# Mutations in a nanobody against acylphosphatase

The target was acylphosphatase (acyP) from Lacticaseibacillus paracasei.

Target sequence: MVKLAKQIVVRGRVQGVGFRWATKMIADNLDISGTIENRSDGSVFIQAAGEPLNLAKFVAKVKAGPNPYANVSTYEEQPLEDVPNFRGFQVTG

Starting nanobody, numbered sequentially along the chain: QVQLVESGGGVVQPGRSLRLSCAASGFTFSRYDMGWYRQAPGKQRELVASVSDSGGYTQYADSVKGRFTISRDNSKNTMYLQMNSLKPEDTAVYYCAKSLFYGSTTKTDYWGQGTQVTVSS

The two are predicted to dock like this:
């Protein structure tokens, strides 16, 4: 079974708009595991792991804004060489 | 169970002010972004204002910018909407919401019952 993992940082109108919880709903529906948290600089940091096609769908939905109140102005990702062993997708901060 | 109870609505003349409160219980209030929505008769519910879990980030619909101020007090599990310079088009039922879900759920634990605001001469 092949899984990929990514670290993602998004900026824009991403805090105070329900971004983290909308993203968790998307992740749970796509069987994506990982974590999501607000950073003090206004960005949202995501670690996400899953099957390549589902991870690609997850990334597309995050880039587009996981709900209509969010606006992602910048998107950065970095692949992870080792797939972390997450328990589901959790809002950590 | 999640409870959200709005209060502070009423009937006021244009140009006046109201302050809405949302008392929250049954969940860890400080973990969630919160929002005020409104729904006028025959219209879809729309987001009016939102505030981040810490209170540090706020967003406003264009129609209320400069007139409304959202805030929260995590020590009291309460969110507020100060509504100044009210206009007839602000007439609606105002709801507080947990987590700002798009398309709203049918579960009552994400929305309050609403408080009526009526602005008329």
């Amino acid at each position: 079974m092949v899984k990929l993992a990514k670290q993602i940082v998004v900026r824009g109108r991403v805090q105070g708009v329900g971004f983290r919880w909308a993203t968790k709903m998307i992740a749970d529906n796509l069987d994506i595991s990982g974590t999501i948290e607000n950073r003090s600089d206004g960005s949202v940091f995501i670690q996400a792991a899953g099957e390549p096609l589902n991870l690609a769908k997850f990334v597309a939905k995050v880039k587009a804004g996981p709900n209509p109140y969010a606006n992602v102005s910048t998107y950065e990702e970095q692949p992870l060489e080792d797939v972390p062993n997450f328990r589901g997708f959790q809002v950590t901060g | 169970q999640v409870q959200l109870v709005e209060s502070g609505g009423g009937v006021v003349q244009p140009g006046r002010s109201l302050r809405l409160s949302c008392a929250a219980s049954g969940f860890t209030f400080s973990r969630y972004d919160m929002g005020w929505y409104r729904q006028a008769p025959g219209k879809q519910r729309e987001l009016v204002a939102s505030v981040s879990d810490s209170g540090g980030y706020t967003q406003y619909a264009d129609s209320v910018k400069g007139r409304f101020t959202i805030s929260r007090d995590n020590s009291k599990n309460t969110m507020y909407l100060q509504m100044n310079s009210l206009k007839p088009e602000d007439t609606a039922v105002y709801y507080c919401a947990k987590s700002l879900f798009y398309g709203s759920t049918t579960k009552t634990d994400y929305w309050g019952q609403g408080t009526q605001v009526t602005v008329s001469s």

All structures and binding outcomes here were predicted by computation, and none was measured in an assay.

## Trial 1: F101Y

Computed against the starting design, F101Y in CDR3 was strongly negative for binding. The binder's F101 had rested against M25 on a target helix, and with tyrosine the nanobody could not be placed reliably. The added hydroxyl may have been costly to bury beside a nonpolar methionine. The starting design remained the parent, the best design so far.

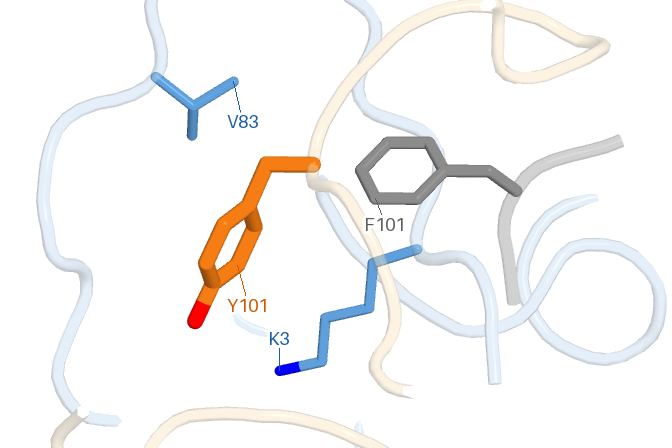
F101Y with the parent overlaid on the new pose, showing the old side chain in gray, the new one in orange, and target K3 and V83 in blue. Throughout, dashed lines are the polar contacts of just the one model drawn; the text follows the consensus of the predictions, so the two can differ.

## Trial 2: V51F

The predicted binding call for V51F in CDR2 was a large loss. Valine had only grazed target G16, yet phenylalanine left no dependable model of the complex. This position usually faces into a nanobody's core, so the bulky ring may have distorted CDR2. The parent kept valine.

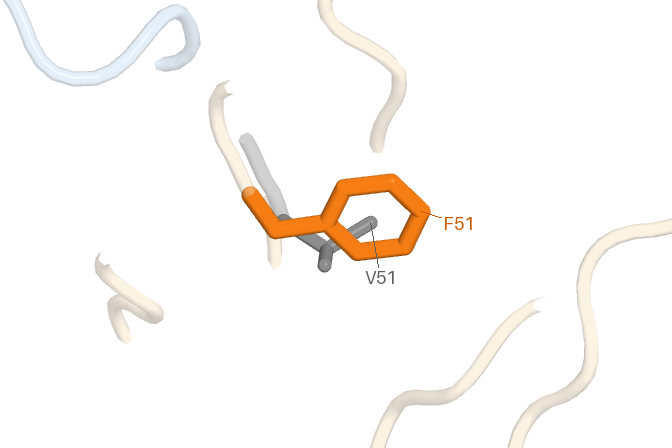
V51F with the parent overlaid on the new pose and no target residue near enough to draw.

## Trial 3: V51I

V51I was modelled as favorable for binding. Isoleucine brushed target G16 just as valine had, so the contacts did not explain the gain. Perhaps the extra carbon filled space beneath CDR2 while preserving valine's β-branched shape. This variant became the parent.

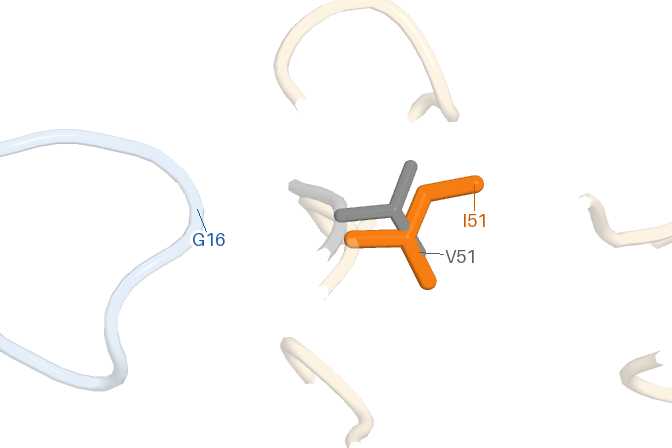
V51I beside target G16.

## Trial 4: D53R

The D53R variant was predicted to lose much of the parent's affinity. In CDR2, D53 had formed a salt bridge with R20 on a target helix, and the mutant had no convincing binding mode. Reversing the charge probably replaced that attraction with repulsion between arginines. Aspartate stayed.

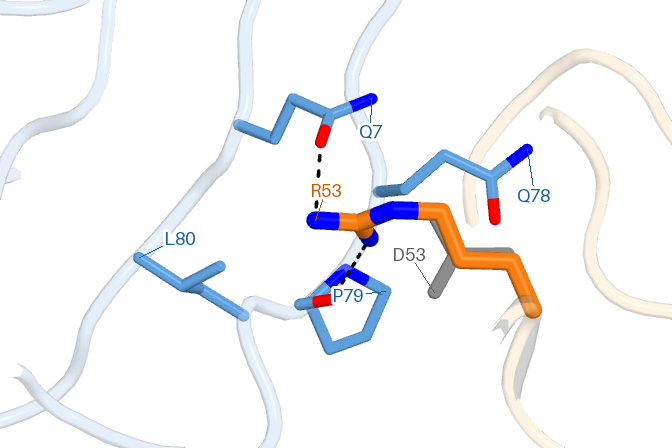
D53R with the parent overlaid on the new pose, showing target Q7, Q78, P79 and L80.

## Trial 5: Q59E

Compared with the parent, Q59E in CDR2 was computed to be strongly negative for binding. Glutamine had lain against target R13, whereas the glutamate variant had no well-defined position on the target. That contact did not explain the loss, since an acid might have paired with the arginine. Partial burial of the charge was one possible cause. The mutation was dropped.

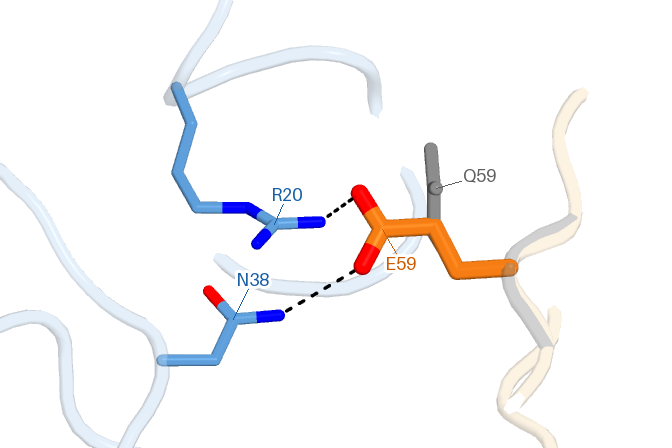
Q59E with the parent overlaid on the new pose, showing target R20 and N38.

## Trial 6: I51M

For I51M in CDR2, the prediction was a large loss of binding. Isoleucine had made only glancing contact with target G16, but methionine gave no reliable complex. Together with the phenylalanine result, this suggested that being hydrophobic was not enough and that a compact, β-branched shape mattered. Isoleucine was retained.

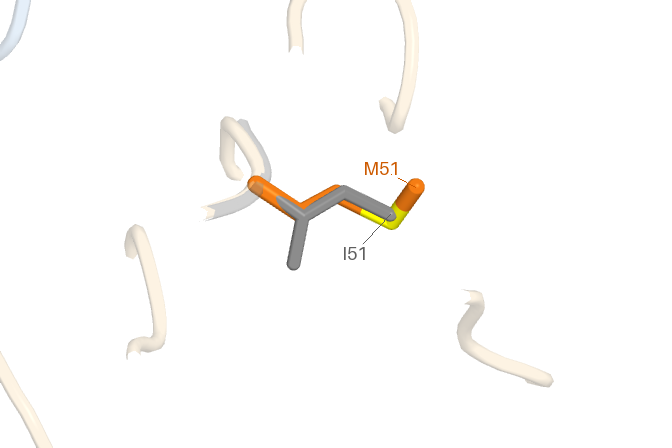
I51M with the parent overlaid on the new pose and no target residue within drawing range.

## Trial 7: S99D

S99D in CDR3 was favorable for predicted binding. Aspartate sat against target W21, as serine had, and the differences appeared elsewhere. Binder S52 met target Q15, binder D53 gained a hydrogen bond to target N38, and the backbone of binder F101 gained one to target Y69. The framework's Y37 lost its packing against that same tyrosine.

The benefit may therefore have come from a small resettling of the binder's loops on the target. The variant became the parent, now carrying V51I+S99D.

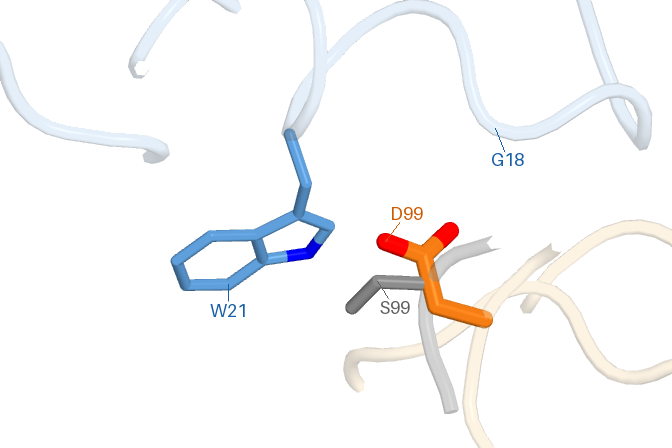
S99D with target G18 and W21.

## Trial 8: S52T+K107H

The S52T+K107H variant was expected to bind far more weakly than the parent. In CDR2, S52 had touched target Q15, while K107 in CDR3 had no persistent partner. The double mutant could not be positioned with confidence. Crowding by threonine's extra methyl group was plausible, but neither mutation was tested alone. Both were discarded.

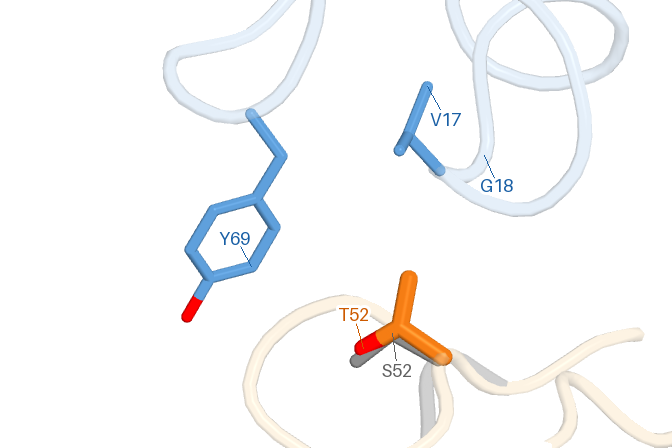
S52T with the parent overlaid on the new pose, showing target V17, G18 and Y69.

## Trial 9: Y102T

Computed against the parent, Y102T in CDR3 was roughly flat for binding. Tyrosine had leaned on the target loop at P68 and Y69. Threonine met neighboring N67 instead, and binder S52 lost contact with target Q15. The aromatic ring seemed dispensable, perhaps because the smaller residue still reached the same loop. With no clear gain, the parent kept Y102.

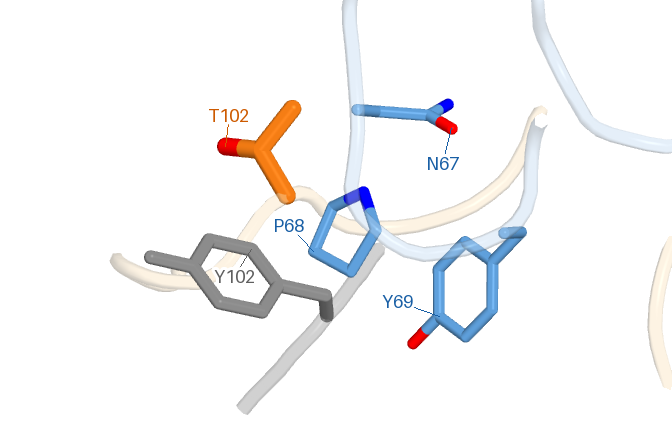
Y102T with target N67, P68 and Y69.

## Trial 10: Y32M+K107D

The modelled binding call for Y32M+K107D was a slight loss. In CDR1, methionine preserved tyrosine's contact with target W21, and CDR3 position 107 still had no steady partner. Elsewhere, binder S52 parted from target Q15, and hydrogen bonds disappeared from binder D53 to target N38 and from binder Y57 to the backbone of target G42.

A looser CDR2 could have accounted for the decline, though it could not be assigned to either mutation. Neither was carried forward.

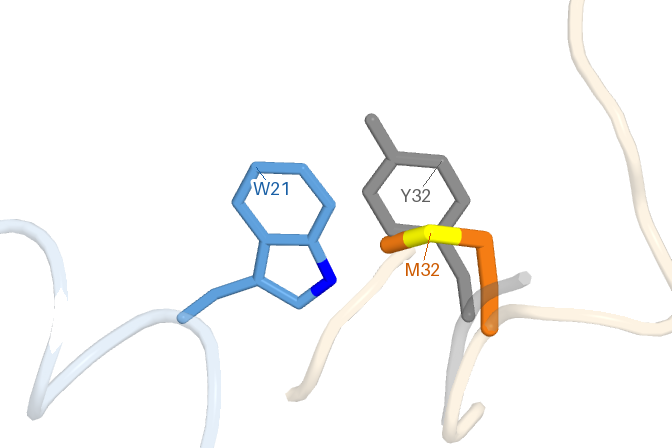
Y32M beside target W21.

## Trial 11: S52M

S52M in CDR2 was predicted to be highly unfavorable for binding. Serine had fitted against target Q15, and with methionine no trustworthy arrangement emerged. There may have been room for only a small side chain, which would also fit the loss with S52T+K107H. Serine stayed.

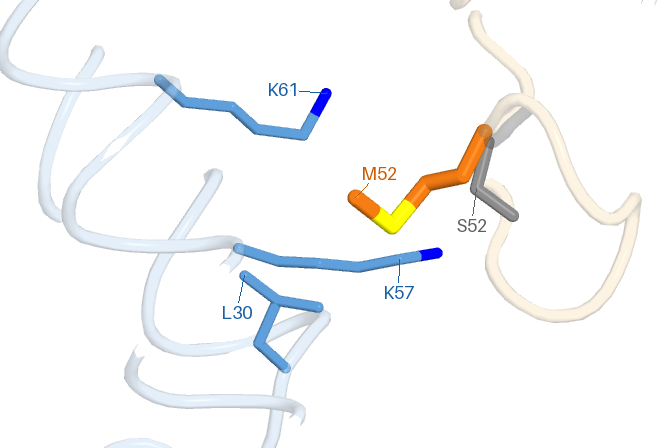
S52M with the parent overlaid on the new pose, showing target L30, K57 and K61.

## Trial 12: Q59N+K107Y

The Q59N+K107Y variant was predicted to gain a little affinity. In CDR2, glutamine had contacted target R13 and V17. The shorter asparagine kept R13, gave up V17 and hydrogen-bonded to the backbone of target G16. In CDR3, where lysine had made no lasting contact, Y107 lay against target M25 and hydrogen-bonded to target D28. Binder S52 lost its contact with target Q15.

Tyrosine appeared to suit this helix, offering a ring to the methionine and a hydroxyl to the aspartate. Both mutations made new contacts, however, so neither could take the credit alone. Both entered the parent.

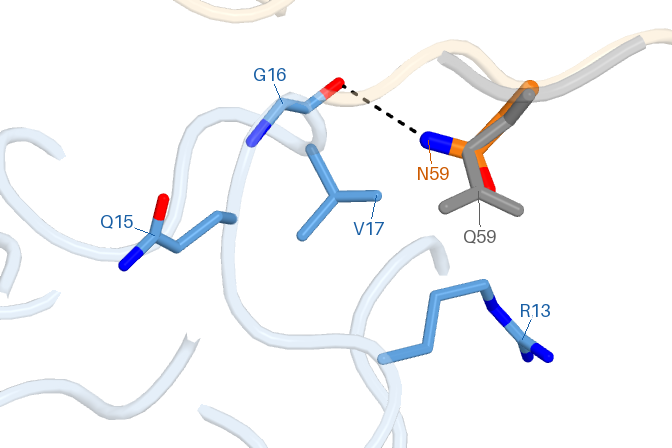
Q59N with target R13, Q15, G16 and V17.

## Trial 13: I51K+N59Q

Relative to the parent, I51K+N59Q in CDR2 was computed as strongly negative for binding. Binder I51 had skimmed target G16, while binder N59 had bonded to that glycine's backbone and touched target R13. The mutant's placement was too uncertain to assign contacts. Earlier parents had tolerated Q59, so a charge at the probably buried position 51 was the likelier cause, although the trial did not isolate it. The parent was unchanged.

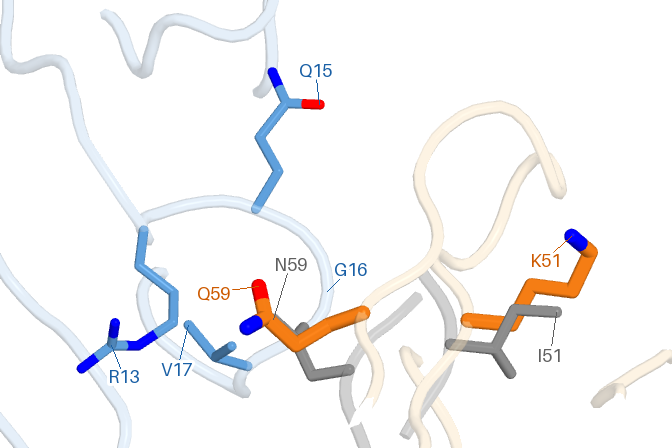
I51K+N59Q with target R13, Q15, G16 and V17.

## Trial 14: D33N+N59Q

The binding prediction for D33N+N59Q was a large loss. In CDR1, D33 had nestled against target G16 and G18, hydrogen-bonded to the backbone of target V17 and G18, and formed a salt bridge with target R20. In CDR2, N59 had engaged target R13 and G16. The double mutant settled into no credible binding mode.

A carboxylate is well suited to backbone NH groups beside an arginine, and neutral asparagine cannot form the salt bridge. That was a likely explanation, though the return to glutamine may have contributed. Neither mutation was kept.

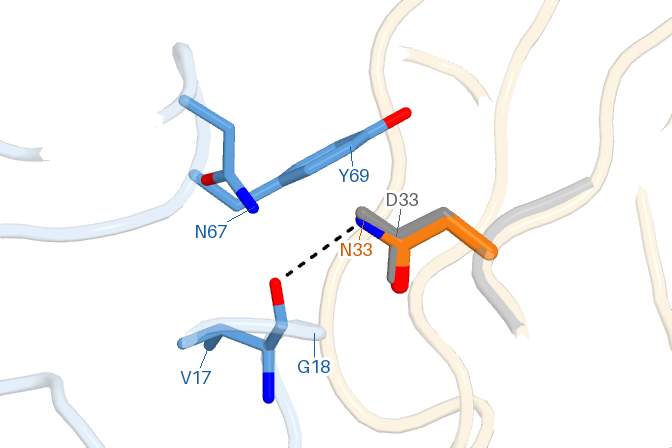
D33N with the parent overlaid on the new pose, showing target V17, G18, N67 and Y69.

## Trial 15: T105I

T105I in CDR3 had essentially no effect on predicted binding. Threonine had touched target M25, but isoleucine found no regular partner, and binder Y107 also lost its contact with that methionine. Meanwhile, binder Y37 regained its packing against target Y69, and binder Y57 added a hydrogen bond to the backbone of target S40. These changes may have offset one another. The parent kept threonine.

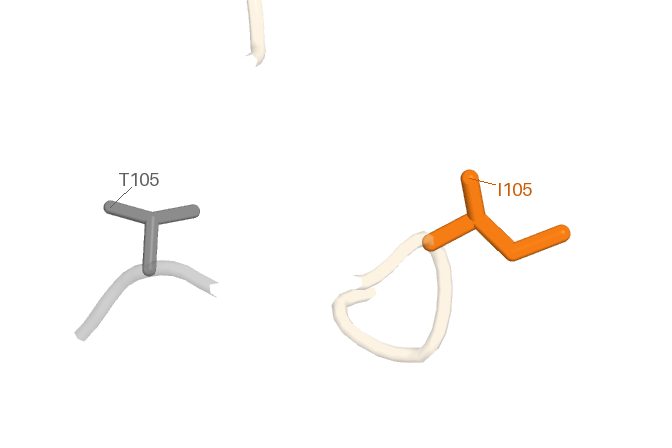
T105I with the parent overlaid on the new pose and no target residue close enough to show.

## The final design: V51I+Q59N+S99D+K107Y

The best design overall came from trial 12. It ranked far above the start in predicted binding, with moderate confidence in its modelled interface.

Final sequence: QVQLVESGGGVVQPGRSLRLSCAASGFTFSRYDMGWYRQAPGKQRELVASISDSGGYTNYADSVKGRFTISRDNSKNTMYLQMNSLKPEDTAVYYCAKDLFYGSTTYTDYWGQGTQVTVSS

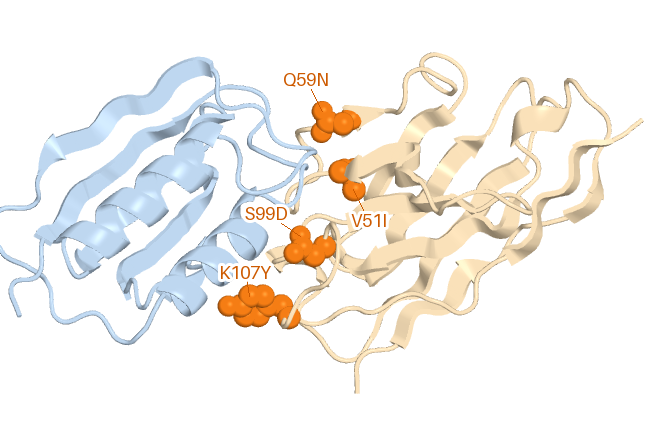
The whole final complex, with the target in pale blue, the binder in pale orange, and the side chains changed by V51I+Q59N+S99D+K107Y as orange spheres.

## What the predictions favored against this target

The predictions favored acidic binder residues around target R20 and the glycine-rich loop before it. Binder D33 engaged both the loop backbone and the arginine, while binder D53 paired with the same arginine and bonded to target N38. Short polar side chains, binder S50 and N59, reached the backbone of target G16, and the ring of binder Y57 lay against target Q15 and G42.

Around this polar center, the favored design relied largely on aromatic and hydrophobic contacts. Binder Y37, L47 and L100 gathered around target Y69, though these, like S50 and Y57, were never varied. Binder Y32 and D99 met target W21, with aspartate preferred to serine at 99. Binder Y107 reached target M25 and D28, but its slight benefit was seen only together with Q59N. Behind the interface, binder position 51 favored a β-branched hydrophobic residue, isoleucine over valine. In CDR3, Y102T and T105I were each tolerated.

The predictions argued against phenylalanine or methionine at binder position 51, methionine at 52, arginine at 53, glutamate at 59 and tyrosine at 101. On the less direct evidence of paired mutations, they also favored keeping charge out of position 51, a small serine at 52 and the carboxylate at 33.